Engineer: The target is a bacterial DUF5615 domain-containing protein, and the binder is an antibody Fv, numbered sequentially along each chain.

Target: MKFKIDENLPIEVAKLLQQVGYDAATVYEQNLAGTADQNIAVVCQTEERIVVTLDMDFADIRAYPPAEYPGIIVMRLKRQDKLHVMNIVNRWIKALPESTVAGQLWIVDERQIRIRGAT

Starting Fv: VH: QVQLVQSGAEVKKPGSSVKVSCKASGGTFNINVISWVRQAPGQGLEWMGWIVTLGGSTNYAQKFQGRVIITADESSNTAYMELNSLKSEDTAVYYCAKDELTRTSLGTPILRIQFAIWGQGTMVTVSS VL: DIVLTQTPLSLPVSLGDQASISCRSSQSLVRFNGKNYLHWYLQKPGQSPKLLIYKASNRASGVPDRFSGSGSGTDFTLKISRVEAEDLGVYFCSQSLRSPQYTFGAGTKLELK

In silico complex, binder last:
């Protein structure tokens, strides 16, 4: 699994994924900062990377049909401070070895992971 | 009709650099995925890398890492490929190729067909 | 790297013959969506490659129905039901499973006997 971490997330998210053995890149590392969501989505399709973001625009299945992407993870959090975000990221990272993210939309909040698409 | 028009043939000396242009016209998207592919005389095709023109993200084949630089100018819809430290083995026709995109019901782009449209090619000859 | 092996490398034909070209991949070309990311191109002498078939079996716009693609996973075939003079040239398969590992087959030259 490969990941692309949107600009609205701490860069430490990519580092954590790398530490557990995944290929992860941030928007800043690839000069995508300030790029429209459509451009990031095209890049992720070409690179076969899962999008990881706080932006609920990616949760609109008419704009970003899950079947067209290697995976979309949207975190819908009540708090967006770095420590809280990293705690939630750690939680869903543990689910990855037992999961198929490809073609799916994961909506992650403090309580659960809701999965939509490709099934 | 999308068309890709490349810059003219070039003759270069070993150790120099070449920069080939590829202008896209006739498209309906402001975002393009442009690849560069080369073909040595009598040989097959080698993919060199791509650029996503809006935002400038690139990806390079390992063989060309450190020698190739792919750029784009959004205002002119032109992509460029620069190959440095030329050797006689770099003598080839250099093609640009564009992916075909489609739109969702909300107008967002989806990658549909890779290497769908090709430029006419640019012959680069490296000789002393 | 994903290696594509085309056979034959040269295919002599008479006009009106059926022709068949094989492309074998060193690994599966199926993505998560069940589609095969294997494509076919024709390069006529002195011209750039032109797309014939995308995603194993879909004819590109303007390509005659005498061209057909089939196969899945690692084994793919391009067929021409009745060869015409305009079909002569070199046929390439390519794969685009994921960047930056895009590769091409060595080509099959379709030529007159």
């Amino acid at each position: 699994m490969k990941f692309k971490i949107d600009e609205n997330l701490p860069i430490e998210v990519a580092k954590l994924l790398q530490q557990v053995g995944y290929d992860a890149a941030t928007v800043y590392e690839q000069n995508l900062a300030g790029t429209a969501d459509q451009n990031i989505a095209v890049v992720c399709q070409t690179e076969e990377r899962i999008v990881v973001t706080l932006d609920m625009d990616f949760a609109d299945i008419r704009a970003y049909p899950p079947a067209e992407y290697p995976g979309i993870i949207v975190m819908r959090l009540k708090r967006q401070d770095k420590l809280h975000v990293m705690n939630i990221v750690n939680r869903w990272i543990k689910a990855l070895p037992e999961s198929t993210v490809a073609g799916q939309l994961w909506i992650v909040d403090e309580r659960q992971i809701r999965i939509r698409g490709a099934t | 009709q999308v068309q890709l028009v490349q810059s003219g043939a070039e003759v270069k000396k070993p150790g120099s650099s070449v920069k080939v242009s590829c202008k896209a016209s006739g498209g309906t998207f402001n975002i393009n995925v442009i690849s560069w592919v080369r073909q040595a005389p009598g040989q097959g095709l080698e993919w060199m890398g791509w650029i996503v023109t809006l935002g400038g993200s690139t990806n390079y084949a390992q063989k060309f890492q450190g020698r190739v630089i792919i750029t784009a100018d959004e205002s002119s819809n032109t992509a460029y490929m620069e190959l440095n430290s030329l050797k006689s083995e770099d003598t080839a026709v250099y093609y640009c190729a564009k992916d075909e995109l489609t739109r969702t019901s909300l107008g967002t782009p989806i990658l549909r067909i890779q290497f769908a449209i090709w430029g006419q090619g640019t012959m680069v000859t490296v000789s002393s | 790297d994903i290696v594509l092996t085309q056979t034959p490398l040269s295919l002599p034909v008479s006009l009106g013959d059926q022709a068949s070209i094989s492309c074998r991949s060193s690994q599966s070309l199926v993505r998560f969506n069940g589609k095969n990311y294997l494509h076919w191109y024709l390069q006529k002498p002195g011209q750039s490659p032109k797309l014939l078939i995308y995603k194993a079996s879909n004819r590109a716009s303007g390509v005659p129905d005498r061209f057909s693609g089939s196969g899945s996973g690692t084994d793919f075939t391009l067929k021409i039901s009745r060869v015409e003079a305009e079909d002569l040239g070199v046929y390439f398969c390519s794969q685009s499973l994921r960047s930056p590992q895009y590769t091409f087959g060595a080509g099959t030259k379709l030529e007159l006997k």

How does it sit?

Analyst: Every structure and binding outcome here is a prediction, with no measured affinity behind it. VH CDR-H1 and CDR-H2 rest on the target helix around Asn39 to Glu47, while CDR-H3 reaches from that helix across target Arg62 to Tyr69. VL CDR-L1 meets target Tyr69, Pro70, Ala102 and Gly103, and CDR-L3 meets target Thr46 and Glu48.

Engineer: VL Leu97, in CDR-L3, grazes target Glu48. What does Leu97 to Val do to binding?

Analyst: It strengthens predicted binding, and this mutant becomes the current lead. Valine also just grazes Glu48, and VL Arg98 stops packing against that glutamate, so the contacts don't explain the gain.

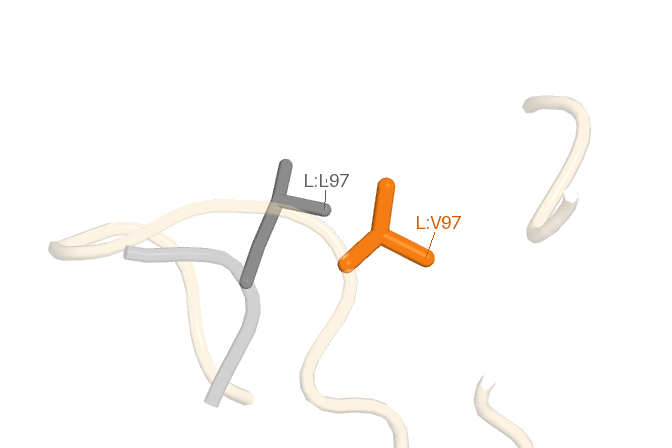
VL Leu97 to Val, with the old side chain gray and the new orange; target residues would be blue, but none is close enough to draw. Here and below, any dashes link polar atoms that lie close in one sampled model; the discussion ignores those that don't recur across predictions.

Engineer: VH Ser105, in CDR-H3, brushes target Arg62. Is Ser105 to Gly likely to gain or lose affinity?

Analyst: Likely to lose it. The faint contact remains, but glycine may make the loop more flexible and costlier to order.

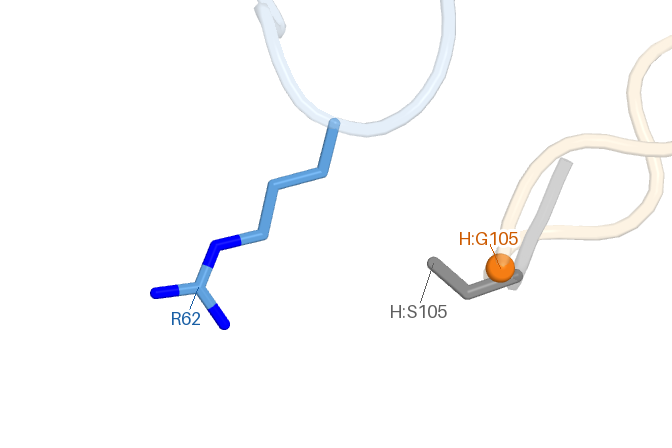
VH Ser105 to Gly, beside target Arg62.

Engineer: In CDR-L1, VL Phe32 lies against target Glu68, Tyr69, Pro70, Ala102 and Gly103, while VL Gly34 has no stable contact. Is Phe32 to Leu with Gly34 to Pro worth pursuing?

Analyst: No, it is predicted to bind far worse. Leucine reaches only Ala102 and Gly103, and proline makes no lasting contact. Losing the ring's broad face may hurt, as may proline's constraint on the backbone, but the effects can't be separated.

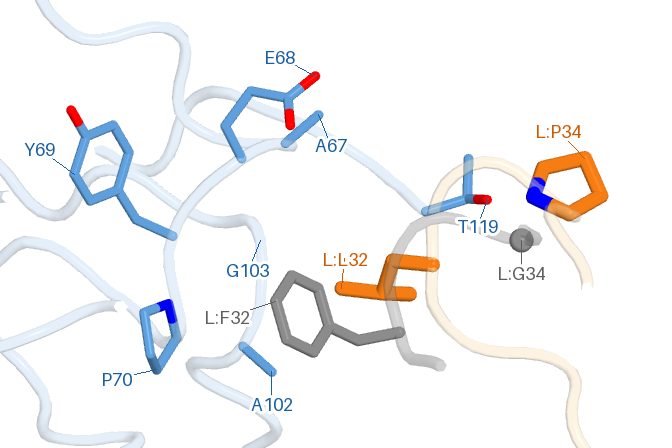
VL Phe32 to Leu and Gly34 to Pro, with target Ala67 to Pro70, Ala102, Gly103 and Thr119.

Engineer: VH Gly55, in CDR-H2, skims target Gln30 and Leu32. VH Thr104, in CDR-H3, hydrogen-bonds to the target Arg62 backbone and packs against Pro65. What do Gly55 to Ile and Thr104 to Phe do together?

Analyst: They sharply weaken predicted binding, leaving no reliable placement for the Fv. Both add bulk, and phenylalanine lacks threonine's hydroxyl, so either could be responsible.

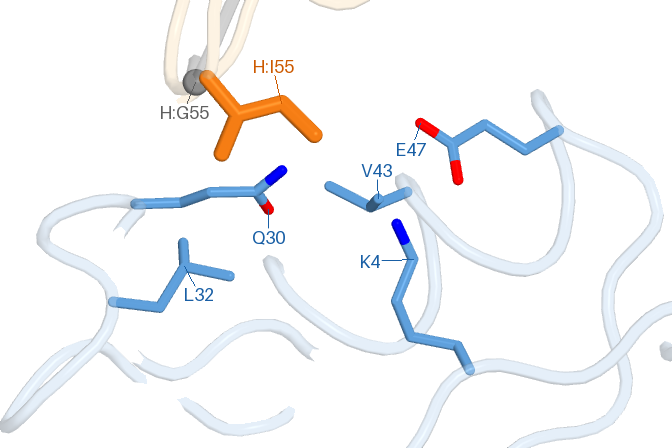
VH Gly55 to Ile, with target Lys4, Gln30, Leu32, Val43 and Glu47.

Engineer: VL Arg31, in CDR-L1, has only a glancing contact with target Glu48. Assess Arg31 to Asn.

Analyst: It is expected to lose affinity. Asparagine's contact is just as marginal, but removing a positive charge may weaken longer-range attraction to this acidic patch.

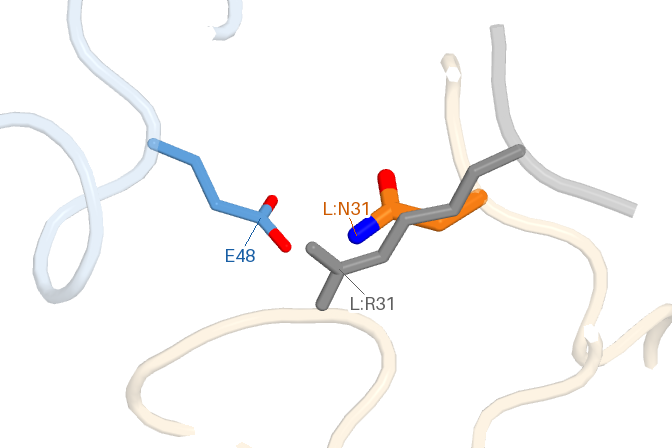
VL Arg31 to Asn, near target Glu48.

Engineer: Back to VL Phe32, on the target patch around Tyr69 and Gly103. Is Phe32 to Trp worth pursuing?

Analyst: No, modelled binding is worse. Tryptophan reaches target Glu48 and hydrogen-bonds to the Tyr69 backbone, and the VH Leu54 backbone gains a bond to target Asn39. However, packing against Glu68 and Gly103 disappears. The larger ring probably fits less well despite the added bonds.

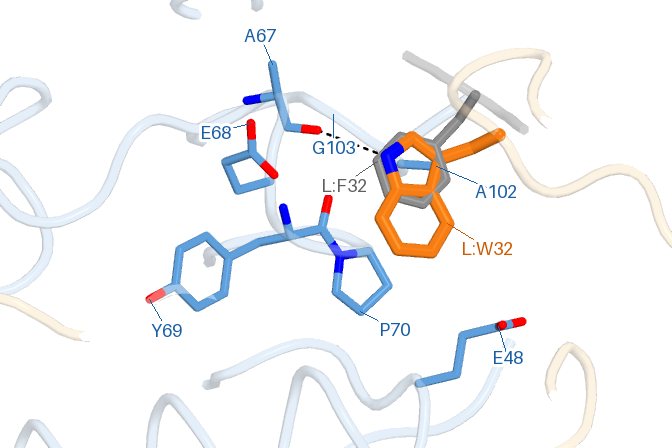
VL Phe32 to Trp, with target Glu48, Ala67 to Pro70, Ala102 and Gly103.

Engineer: VH Pro109, in CDR-H3, rests on target Gln38 and Val42. What does Pro109 to Ser do?

Analyst: It greatly weakens predicted binding, and no dependable pose emerges. Proline likely both shapes the loop and offers the helix a nonpolar surface, which serine does poorly.

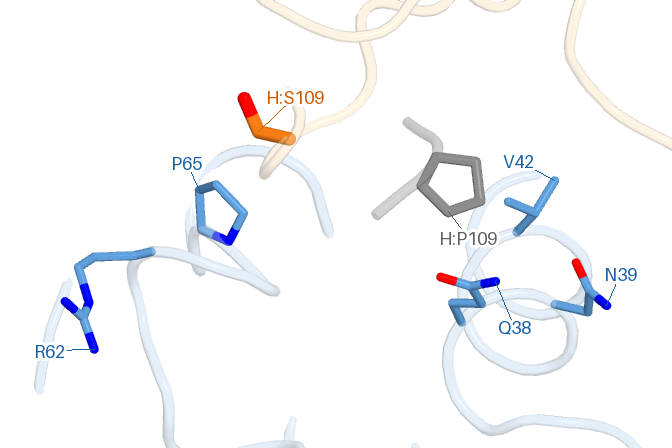
VH Pro109 to Ser, laid onto the earlier design's pose, with target Gln38, Asn39, Val42, Arg62 and Pro65.

Engineer: VH Val33, in CDR-H1, packs against target Thr46, and VH Thr104 holds target Arg62 and Pro65. Would Val33 to Gln with Thr104 to Ile gain or lose affinity?

Analyst: It is predicted to lose a great deal, with the pose uncertain. Glutamine puts a longer, polar group at a packing site, and isoleucine removes a hydroxyl. Both mutants that replace Thr104 fare badly, but neither isolates it.

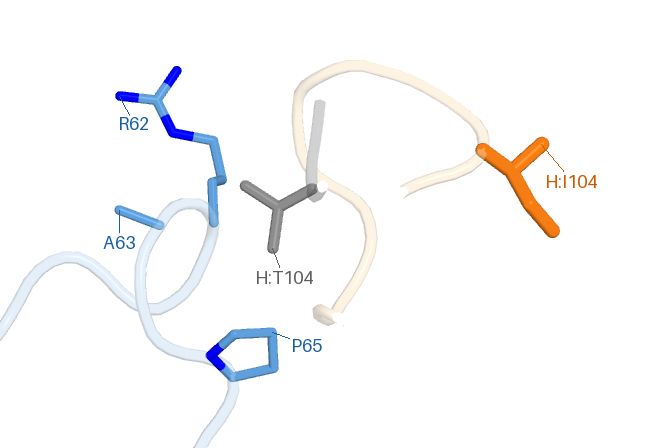
VH Thr104 to Ile, laid onto the earlier design's pose, with target Arg62, Ala63 and Pro65.

Engineer: VH Ile31, in CDR-H1, leans on target Val42, and VH Gly107, in CDR-H3, grazes target Gln38. Is Ile31 to Thr with Gly107 to Glu worth pursuing?

Analyst: No, computed binding is much worse. Thr31 loses steady contact, while Glu107 forms a salt bridge with target Arg62. The pose shifts and new CDR-H3 contacts appear, but VH Thr104 releases Arg62 and Pro65, and VH Leu106 leaves Arg62. The salt bridge apparently cannot repay the disruption, whichever swap causes it.

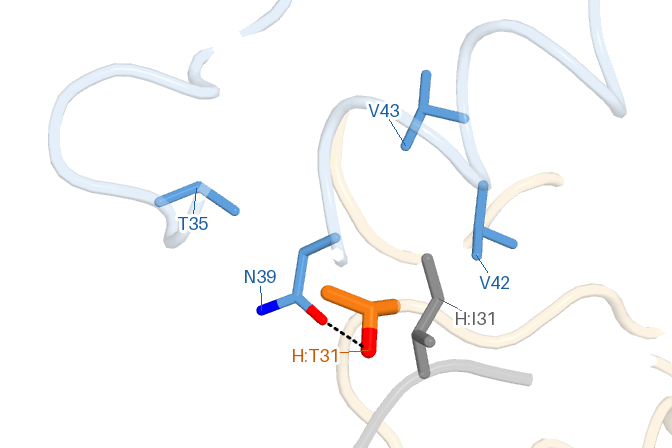
VH Ile31 to Thr, with target Thr35, Asn39, Val42 and Val43.

Engineer: VH Leu106, in CDR-H3, packs against target Arg62 and Ala63. VL Pro100, in CDR-L3, has no stable contact. What do Leu106 to Arg and Pro100 to Tyr do?

Analyst: They strengthen predicted binding, and both join VL Val97 in the current lead. Arg106 keeps the packing and forms a salt bridge with target Asp60, despite the like charge of Arg62 nearby. Tyr100 brushes target Lys2 and Glu48. VH Leu111 gains packing on target Val42 and Thr46, and VL Ser99 bonds to the Thr46 backbone. Arginine's long stem and charged tip plausibly suit this spot, though neither swap is isolated.

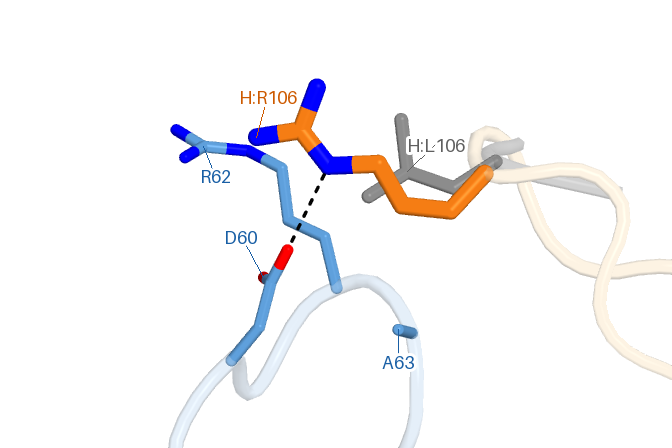
VH Leu106 to Arg, with target Asp60, Arg62 and Ala63.

Engineer: VH Ile113, in CDR-H3, has no lasting target contact, and VL Phe32 covers the target patch around Tyr69. Assess Ile113 to Leu with Phe32 to Tyr.

Analyst: The pair is likely to lose affinity. Leu113 remains off the target. Tyr32 trades target Glu68 for Ala67 and hydrogen-bonds to the Tyr69 backbone. These contacts give no clear reason for the loss.

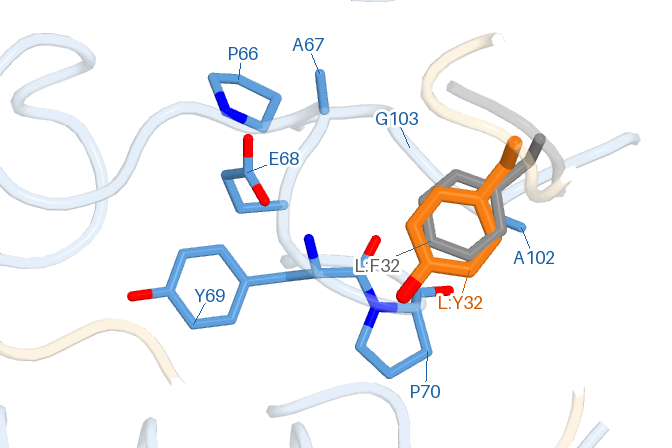
VL Phe32 to Tyr, with target Pro66 to Pro70, Ala102 and Gly103.

Engineer: VH Asn32, in CDR-H1, makes no steady contact. Is Asn32 to Tyr worth pursuing?

Analyst: Not for binding, which is predicted to stay about the same. Tyrosine doesn't engage the target either, so the current lead stands.

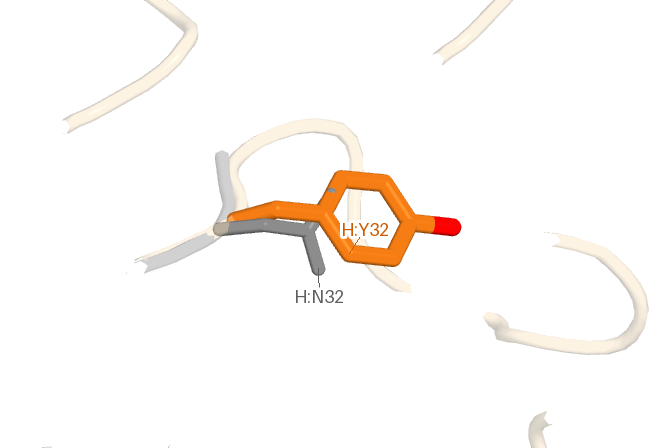
VH Asn32 to Tyr, with no target residue close enough to draw.

Engineer: VH Thr108, in CDR-H3, packs against target Gln38, Ala63 and Tyr64 and hydrogen-bonds to the Ala63 backbone. What does Thr108 to Val do alongside VL Phe32 to Tyr, at the target's Tyr69 patch?

Analyst: Nothing notable; modelled binding holds steady. Valine keeps the packing without the bond, and Tyr32 again bonds to the Tyr69 backbone. VH Thr104 and Ser105 gain bonds to the backbone of target Ala63 and Arg62, respectively, while VH Pro109 leaves target Val42. Gains and losses may cancel.

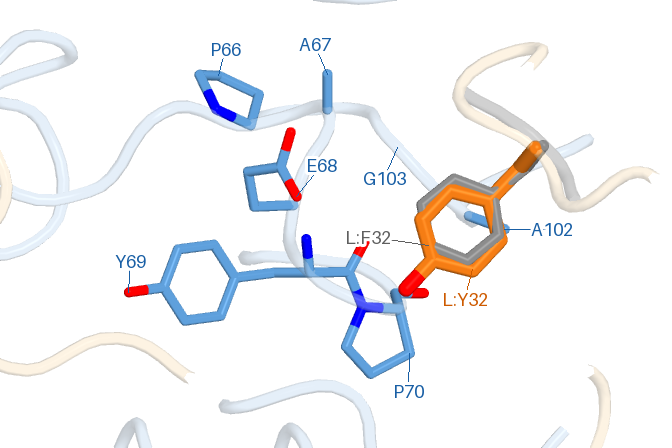
VL Phe32 to Tyr, from the mutant that also carries VH Thr108 to Val, with target Pro66 to Pro70, Ala102 and Gly103.

Engineer: Does VL Phe32 to Tyr alone, on that patch from target Glu68 to Gly103, gain or lose affinity?

Analyst: Likely neither. Tyrosine adds the Tyr69 backbone bond and keeps the packing except at Glu68. Burying a hydroxyl may cost about what the bond returns. This points to VH Ile113 to Leu, alone or in combination, as the source of that pair's loss, perhaps through loop shape.

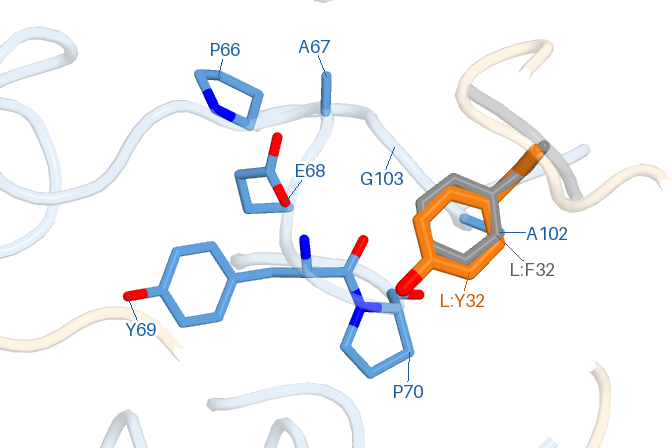
VL Phe32 to Tyr alone, with target Pro66 to Pro70, Ala102 and Gly103.

Engineer: VL Tyr100 only skims target Lys2 and Glu48. Is Tyr100 to His worth pursuing?

Analyst: Not for binding; the prediction is essentially unchanged. Histidine has no stable contact, so tyrosine's light touches seem dispensable. That hints that VH Arg106 drives the earlier gain, though removing VL Pro100 could also matter.

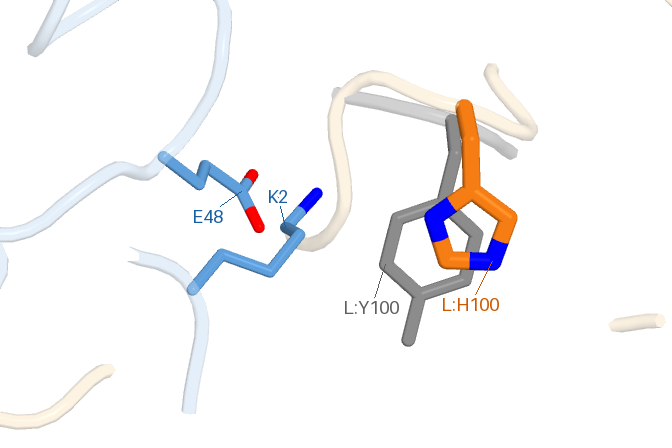
VL Tyr100 to His, with target Lys2 and Glu48.

Engineer: What does VH Thr108 to Val do alone, where threonine meets target Gln38, Ala63 and Tyr64?

Analyst: Predicted binding holds steady. Similarly shaped valine preserves that packing, although VH Pro109 again leaves target Val42. VH Thr104 takes over the bond to the Ala63 backbone, which may make up for the missing hydroxyl.

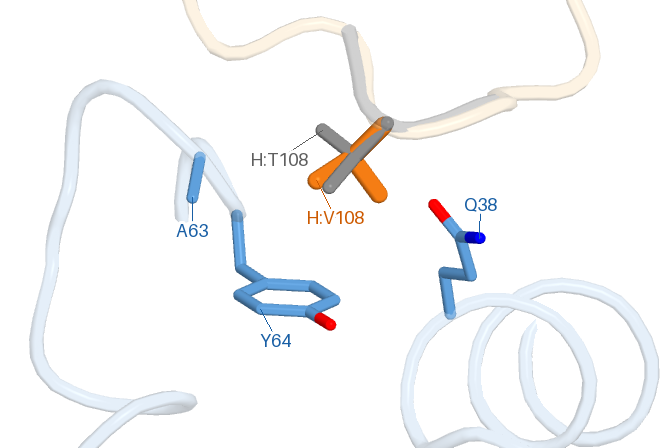
VH Thr108 to Val, with target Gln38, Ala63 and Tyr64.

Engineer: VL Ser99, in CDR-L3, hydrogen-bonds to the target Thr46 backbone, and both bonds to and packs against Glu48. Assess Ser99 to Asp.

Analyst: It is expected to lose affinity heavily. Aspartate gives up that network and merely grazes target Lys2, and the salt bridge from VL Lys35 to target Glu68 goes too. Its carboxylate can't replace serine as a donor and is probably repelled by Glu48.

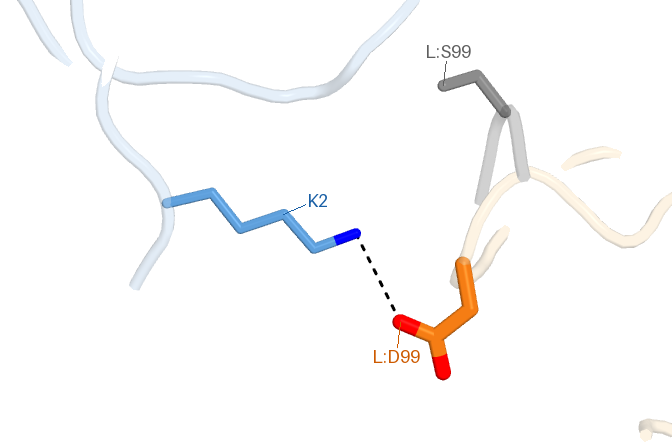
VL Ser99 to Asp, with the old binder laid onto the new pose, near target Lys2.

Engineer: Which design is best overall?

Analyst: The one combining VL Leu97 to Val, VH Leu106 to Arg and VL Pro100 to Tyr. It has a confidently modelled interface and is predicted to bind far better than the start.

Final Fv: VH: QVQLVQSGAEVKKPGSSVKVSCKASGGTFNINVISWVRQAPGQGLEWMGWIVTLGGSTNYAQKFQGRVIITADESSNTAYMELNSLKSEDTAVYYCAKDELTRTSRGTPILRIQFAIWGQGTMVTVSS VL: DIVLTQTPLSLPVSLGDQASISCRSSQSLVRFNGKNYLHWYLQKPGQSPKLLIYKASNRASGVPDRFSGSGSGTDFTLKISRVEAEDLGVYFCSQSVRSYQYTFGAGTKLELK

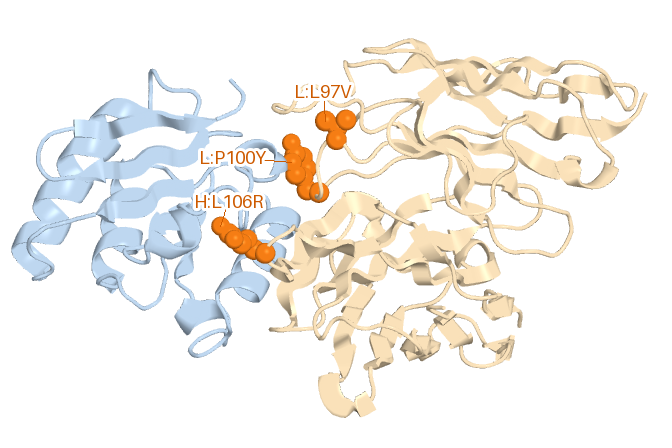
The whole final complex, with the target pale blue, the binder pale orange and side chains that differ from the start as orange spheres.

Engineer: What does this target want from a binder?

Analyst: The predictions favor largely nonpolar cover on its helix from VH Ile31, Val33, Trp50, Pro109 and Leu111. Along target Asp60 to Pro65, they favor keeping VH Thr104 for its backbone bond, a long positive side chain at VH 106, and threonine or valine at VH 108. Phenylalanine or tyrosine suits VL 32 on the target's Tyr69 patch. Near the acidic residues, they favor the small donor VL Ser99, with positive charge at VL Arg31 and Lys35.

They disfavor negative charge at VL 99, tryptophan at VL 32, and swaps likely to loosen CDR-H3 at VH Ser105 or Pro109. A new hydrogen bond or salt bridge appears to help little if the surrounding fit suffers.